User: A phenylalanine flanked by a leucine and a glutamine marks a loop in Pleckstrin homology-like domain family A member 2. What does an antibody Fv need to grip this site?

Target: MKGPGAASPSEVIREGELEKRSDSLFQLWKKKAVVLSKDSLSLFSPEAGKARGGGGKELRFGSIQKVDCVERTGKYVYFTIVTTDRKEIDFRCPGESCWNASITMALIDFQNKRAIEDFKSPGAR

Starting Fv: VH: EVQLVQSGAEVKKPGSSVKVSCKASGYTSRHPLMHWVRQAPGQGLEWIGEINTNNGKANYNQKFKDRATLTVDKSTSTAYMELSSLRSEDTAVYYCARPDDESPPGKNEIIWGQGTLVTVSS VL: DIQMTQSPSSVSASVGDRVTITCKASQGIGDYLAWYQQKPGKSPKLLIYANNNLQSGVPSRFSDSGSGTDFTLTISSLQPEDFATYFCQQMYSAPATFGGGTKVEIK

Predicted structure:
């Protein structure tokens, strides 16, 4: 379910589930199957493919500005991915899952690699 | 445990106004929207509007926009719904509702107030 | 406004029966649909939101299906505590709108 016509799919770091705050009127949380790769986070409806027609959404790390401020309750860790076009995507996960840390580390690694490439080859994309 | 406690039943005359309160206890304001819904006797549910309890901004069902006013008093954690120019068809149970951010992982819960019966009769 | 047409308006059924309730939206709403249960004198209780988001304590005999405009709530084996009125609600766009309800009664 990785993007078509792009570079080869990057290495998968982690798979599992997150909850994403929906755009619904009551902003209810929806379960999402997730695949974390070296350069992206892909989101799928876990069982909607049977009823809703599947498909996924890919958040490429090149389009992510930051993973913001984590709030921890007794049950959940909350985090927000802010995109370069200033959209905010709210997530939560069970506190023991450490999804926020996994995504943050992957994003930092990606950004560091791009910074190194930019330093070695100024002006190259 | 998060609870929403509403003010008591009211009997009103046509043309008057009613103000229903909804006091929240035992929760954080992570999920800032409070919704108001009504249910006429033996009928379905009808959405009146929502208010952001952090900044006081409200969005209304167009049907009620000229008569409904949603407000919040953050110091008391209380939301209010005022409906003016009451008619007999406004007789209903009025509910406040909001999502519960303390639900178990993978679950959604909506916390509802107990309801406030407003009866409009001459 | 998005109209929600719910059918049937009532069902007379016995314990153990399979009950199916349908809800049709006047335009596409994706999966932004919720099902509620309401017993007399009580507040509505959310059962299912957006497929497979069962609420705390809701038994697995409740399921939903559908997308776009046509949605179904199924109770696979009716239990005594399931006699109630059920409503659908679209959460896609304001104003939120509800189906007219289905009263599930003991036969």
């Amino acid at each position: 379910m990785k993007g078509p016509g792009a570079a080869s799919p990057s290495e998968v770091i982690r798979e599992g589930e997150l909850e994403k705050r929906s755009d619904s009127l009551f902003q209810l949380w929806k379960k999402k199957a997730v695949v974390l790769s070296k350069d992206s986070l892909s989101l799928f409806s876990p069982e909607a493919g049977k009823a809703r027609g599947g498909g996924g959404k890919e958040l490429r790390f090149g389009s992510i500005q930051k993973v913001d401020c984590v709030e921890r309750t007794g049950k959940y860790v909350y985090f927000t991915i802010v995109t370069t076009d200033r959209k905010e995507i709210d997530f939560r996960c069970p506190g023991e899952s450490c999804w926020n840390a996994s995504i943050t580390m992957a994003l930092i690694d990606f950004q560091n690699k791009r910074a190194i490439e930019d330093f070695k080859s100024p002006g190259a994309r | 445990e998060v609870q929403l406690v509403q003010s008591g039943a009211e009997v009103k005359k046509p043309g008057s106004s009613v103000k229903v309160s909804c006091k929240a206890s035992g929760y954080t304001s992570r999920h800032p929207l409070m919704h108001w819904v009504r249910q006429a006797p033996g009928q379905g549910l009808e959405w009146i509007g929502e208010i952001n309890t952090n900044n006081g901004k409200a969005n209304y069902n167009q049907k009620f926009k000229d008569r409904a006013t949603l407000t919040v008093d953050k110091s008391t954690s209380t939301a209010y719904m005022e409906l003016s120019s009451l008619r007999s068809e406004d007789t209903a149970v009025y509910y406040c509702a909001r999502p519960d951010d303390e639900s178990p992982p993978g679950k959604n819960e909506i916390i509802w107030g107990q309801g406030t019966l407003v009866t409009v009769s001459s | 406004d998005i109209q929600m047409t719910q059918s049937p308006s009532s069902v007379s059924a016995s314990v153990g029966d399979r009950v199916t309730i349908t809800c049709k939206a006047s335009q596409g709403i994706g999966d932004y649909l919720a099902w509620y249960q309401q017993k007399p004198g009580k507040s509505p209780k959310l059962l299912i939101y957006a497929n497979n988001n069962l609420q705390s304590g809701v038994p697995s005999r409740f399921s939903d299906s559908g997308s776009g405009t046509d949605f179904t709530l199924t109770i696979s084996s009716l239990q005594p505590e399931d006699f109630a009125t059920y409503f659908c609600q679209q959460m896609y766009s304001a104003p939120a709108t509800f189906g007219g309800g289905t009263k599930v009664e003991i036969k």

Model: Initially, heavy His35, heavy Ile110 and light Met91 surround that residue, target Phe26. All structures and binding changes here are computational predictions, not observations. Numbering is sequential along each chain, with antibody residues labelled heavy or light.

User: What does light G30K do?

Model: Predicted affinity is essentially unchanged, so the starting Fv remains the reference. Neither glycine nor lysine at this CDR-L1 position touches the target consistently.

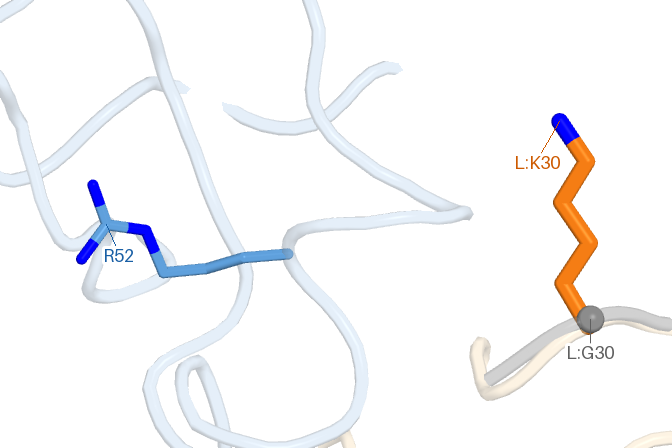
Light G30K is shown with target Arg52, with the old residue gray, the new one orange and the target blue. In every panel, a dashed line is a polar contact in that particular model; some don't hold up in repeat predictions, and the text doesn't count them.

User: And light Y32E?

Model: Predicted affinity increases, and this variant becomes the reference. The CDR-L1 tyrosine simply rests against target Ser24. Glutamate keeps that contact, hydrogen-bonds to target Ser22 and Ser24, and forms a salt bridge with target Lys30. A hydrogen-bond acceptor reaching into this polar patch probably suits it better than a ring.

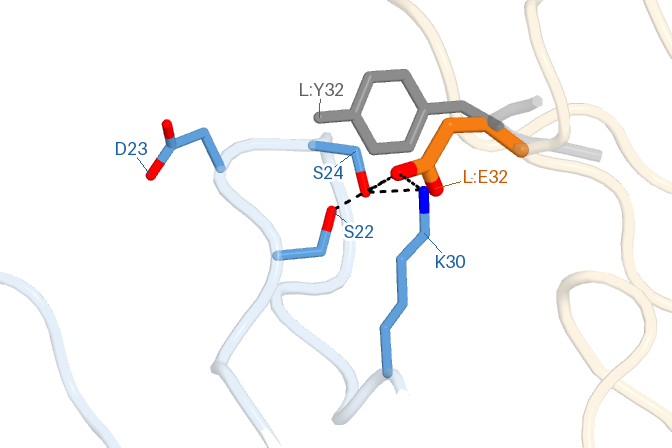
Light Y32E is shown with target Ser22, Asp23, Ser24 and Lys30.

User: How about heavy N108E?

Model: Predicted binding is weaker. The CDR-H3 asparagine lies against target Leu28 and Trp29 and hydrogen-bonds to the latter's backbone. Glutamate trades this for a salt bridge with target Arg92, but approaches the like-charged target Glu19. Neighbouring CDR-H3 contacts also disappear, suggesting that the loop is unsettled.

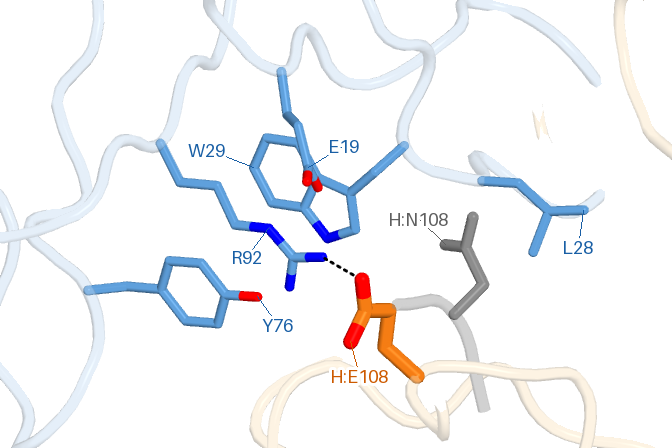
Heavy N108E is shown with target Glu19, Leu28, Trp29, Tyr76 and Arg92.

User: What happens with heavy D101F?

Model: The predicted effect is neutral, and the reference stays. This CDR-H3 position loses its salt bridge to target Arg21, but gains contact with target Gln27 and a backbone hydrogen bond to target Trp29. The changes may offset each other.

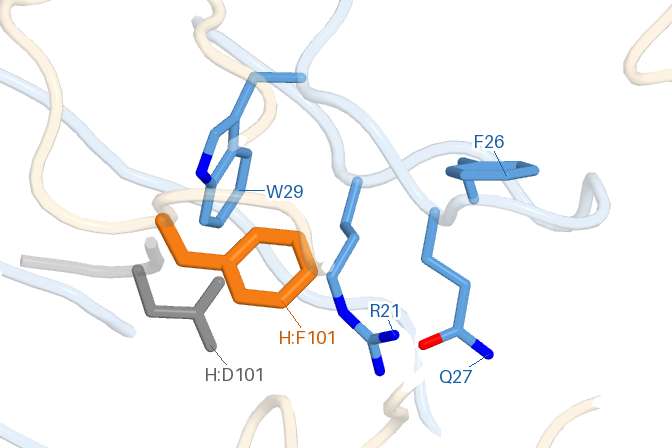
Heavy D101F is shown with target Arg21, Phe26, Gln27 and Trp29.

User: And heavy P32S?

Model: Predicted affinity holds level, so proline stays. In CDR-H1 it only grazes target Gln27, and serine finds no lasting partner. The salt bridge from heavy Arg30 to target Glu71 disappears without evident cost.

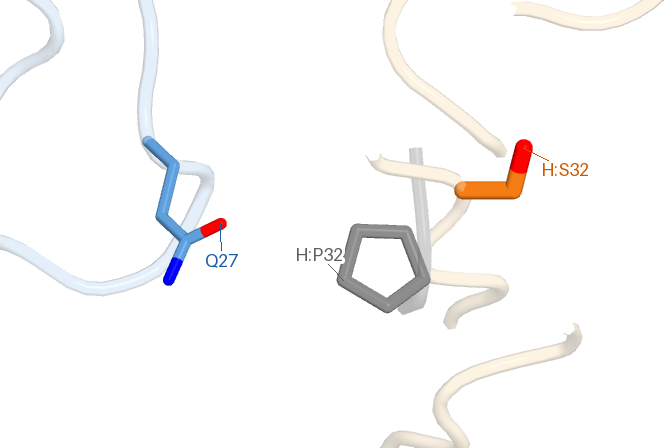
Heavy P32S is shown with target Gln27.

User: What about light E32R?

Model: It underperforms the reference in silico. Arginine still touches target Ser24, but loses the serine hydrogen bonds and puts a positive charge beside target Lys30. Both changes plausibly hurt.

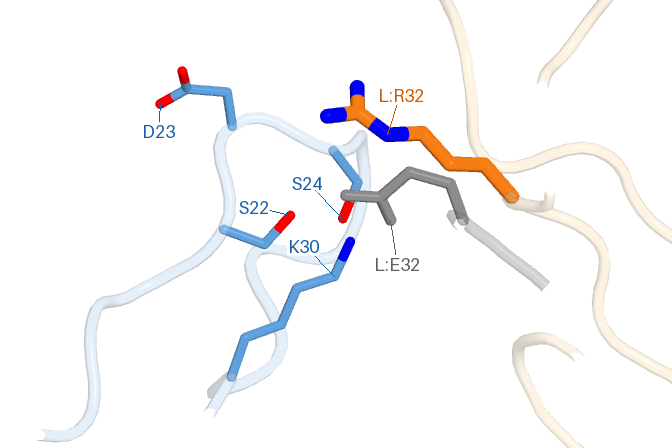
Light E32R is shown with target Ser22, Asp23, Ser24 and Lys30.

User: And light E32N?

Model: Predicted affinity decreases. Asparagine hydrogen-bonds to target Lys30 in place of the salt bridge, and no longer engages target Ser22 or Ser24. It may be too short to reach them.

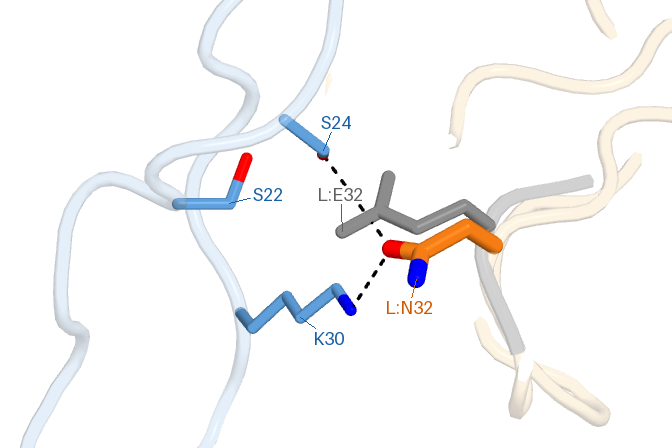
Light E32N is shown with target Ser22, Ser24 and Lys30.

User: How does heavy N108L fare?

Model: Predicted binding is far weaker. The variant cannot be placed reliably on the target, so its contacts are unknown. Leucine's side chain cannot reproduce asparagine's hydrogen bond to the target Trp29 backbone, which is one possible cause.

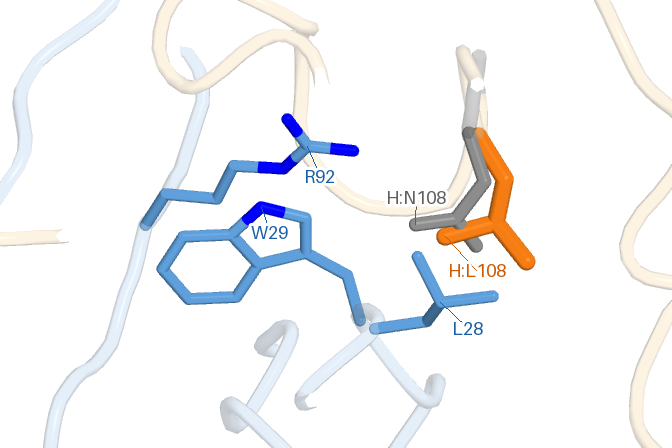
Heavy N108L is laid onto the reference pose beside target Leu28, Trp29 and Arg92.

User: What does light E32Q do?

Model: Predicted affinity is about the same, and glutamate stays. Glutamine, of matching length, keeps the hydrogen bond to target Ser24 while losing the links to target Ser22 and Lys30. This suggests that bonding to Ser24 matters more than negative charge.

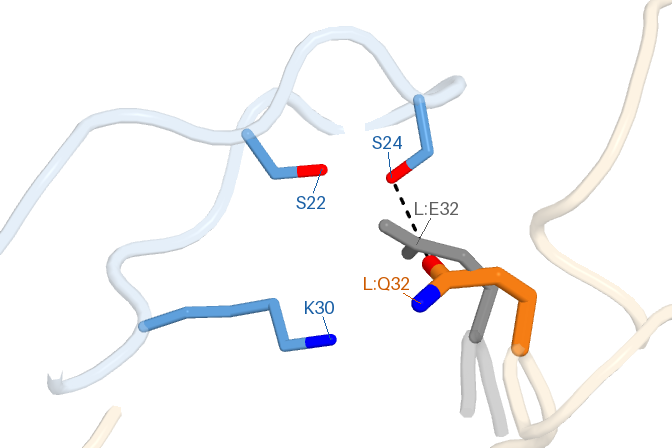
Light E32Q is shown with target Ser22, Ser24 and Lys30.

User: And heavy I110F?

Model: The predicted effect is negative. Either side chain at this CDR-H3 position meets target Phe26 and Leu28. However, Phe26 loses its contacts with heavy His31 and Pro99 while gaining light Ala96, so the bulkier ring may displace it.

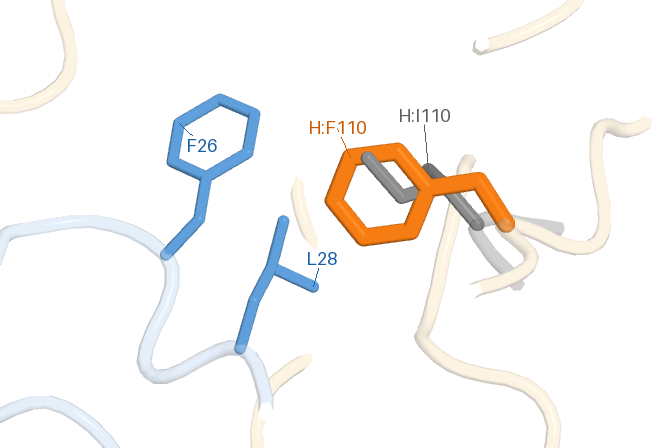
Heavy I110F is shown with target Phe26 and Leu28.

User: What about light M91L?

Model: Predicted binding is stronger, and the mutation joins light Y32E in the reference. This CDR-L3 position keeps its main-chain hydrogen bond with target Leu25 and its contact with target Phe26, but releases target Leu28. Elsewhere, heavy Glu102 gains a hydrogen bond to target Thr73, and heavy Arg30 settles against target Glu71. The less flexible leucine may fit Phe26 better, though the contacts leave the cause open.

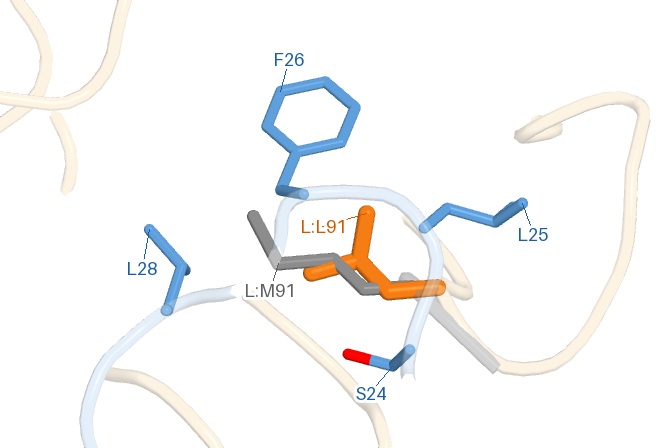
Light M91L is shown with target Ser24, Leu25, Phe26 and Leu28.

User: How does heavy E50Y fare?

Model: Predicted affinity is lower. Both residues merely brush target Leu25 from CDR-H2, so local contacts do not explain it. Elsewhere, heavy Glu102 loses a hydrogen bond to target Tyr78.

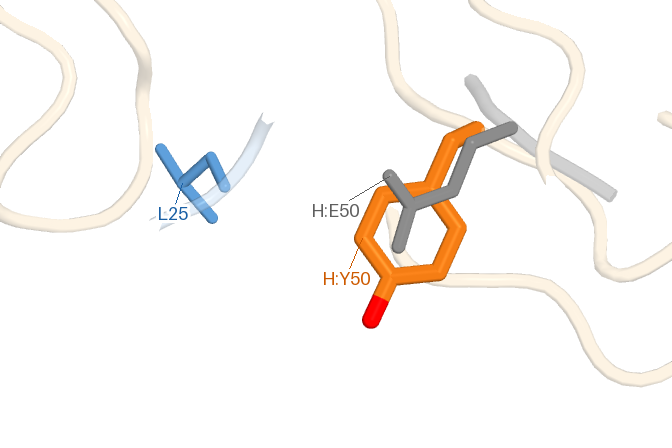
Heavy E50Y is shown with target Leu25.

User: And light S93V?

Model: It ties with the reference in silico and is not kept. Like serine, valine at this CDR-L3 position hardly reaches target Leu25, so its hydrophobic surface probably goes unused.

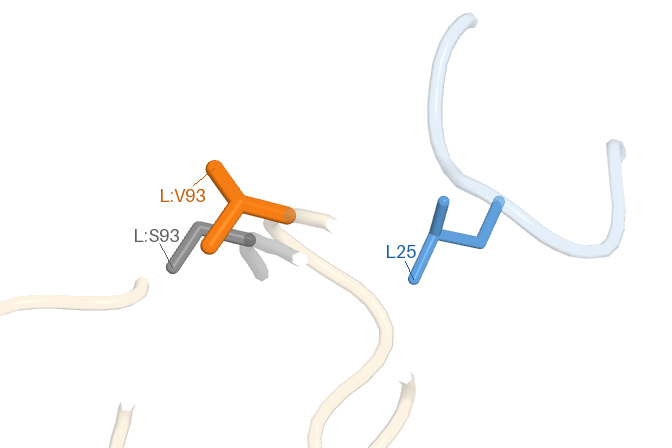
Light S93V is shown with target Leu25.

User: What happens with light E32D?

Model: Predicted affinity decreases. Aspartate keeps the salt bridge with target Lys30 and still touches target Ser24, but hydrogen-bonds to neither serine. Some heavy-chain contacts with target Phe26 and Gln27 also go. Charge apparently cannot make up for a shorter side chain.

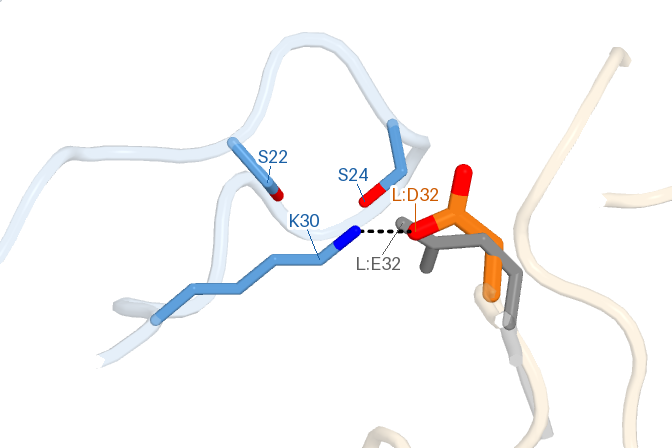
Light E32D is shown with target Ser22, Ser24 and Lys30.

User: How about heavy H31N?

Model: It outperforms the reference in silico and replaces it. In CDR-H1, asparagine retains histidine's hydrogen bonds to the backbone of target Phe26 and Gln27, but drops the one to target Arg21. Light Tyr49 gains a bond to target Ser22, and heavy Arg30 meets target Val70, though it also nears the like-charged Arg21. The smaller amide may let the interface settle more comfortably.

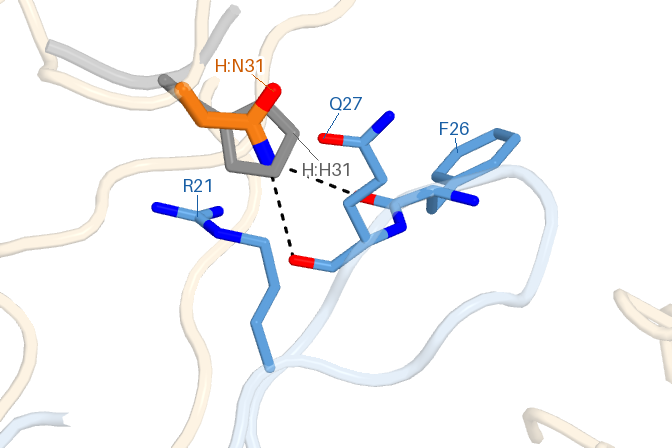
Heavy H31N is shown with target Arg21, Phe26 and Gln27.

User: And light Y49R?

Model: Predicted affinity is much lower. This framework tyrosine hydrogen-bonds to target Ser22 and Ser24 and leans on target Leu28 and Lys30. Of these, arginine keeps only Leu28, adding a bond to the target Trp29 backbone, while CDR-H3 contacts rearrange. Losing both ring and hydroxyl probably outweighs the gains.

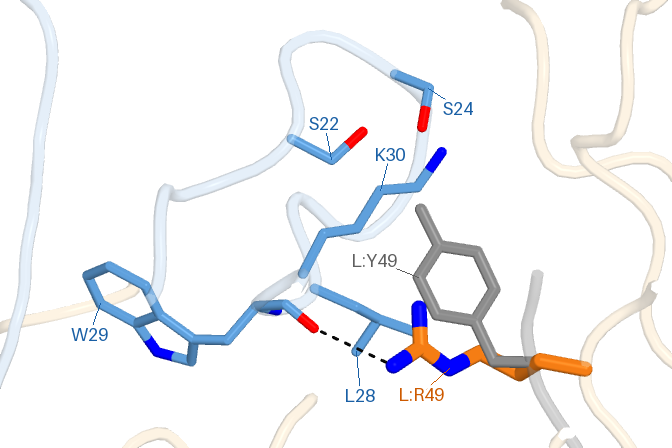
Light Y49R is shown with target Ser22, Ser24, Leu28, Trp29 and Lys30.

User: Which design is best overall?

Model: The one carrying light Y32E/M91L and heavy H31N. Its predicted binding is far stronger than the starting Fv's, with moderate confidence in the modelled interface.

Final Fv: VH: EVQLVQSGAEVKKPGSSVKVSCKASGYTSRNPLMHWVRQAPGQGLEWIGEINTNNGKANYNQKFKDRATLTVDKSTSTAYMELSSLRSEDTAVYYCARPDDESPPGKNEIIWGQGTLVTVSS VL: DIQMTQSPSSVSASVGDRVTITCKASQGIGDELAWYQQKPGKSPKLLIYANNNLQSGVPSRFSDSGSGTDFTLTISSLQPEDFATYFCQQLYSAPATFGGGTKVEIK

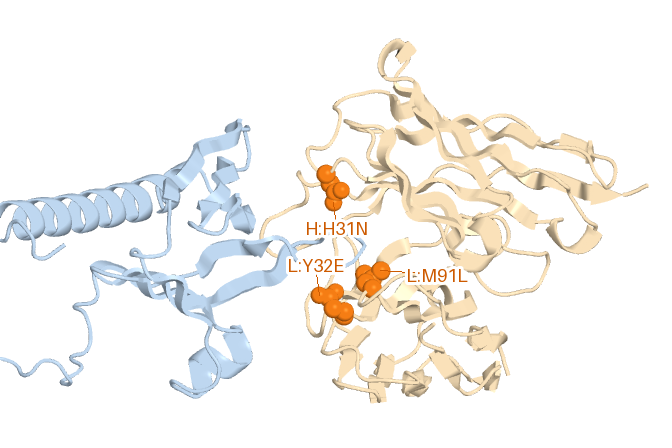
The whole final complex shows the target pale blue, the Fv pale orange and the mutated side chains as orange spheres.

User: So what does this target want from a binder?

Model: The predictions favor aliphatic side chains against target Phe26, namely light Leu91 and heavy Ile110, and small amides that bond to the target's backbone, namely heavy Asn31 and Asn108. At target Ser22, Ser24 and Lys30, they favor light Tyr49 plus a hydrogen-bonding side chain of suitable reach at light position 32, either glutamate or glutamine.

Mutations at peripheral positions bring no predicted gain. The predictions argue against shortening light Glu32, placing arginine at light positions 32 or 49, introducing aromatic bulk at heavy positions 50 or 110, and exchanging heavy Asn108 for glutamate or leucine.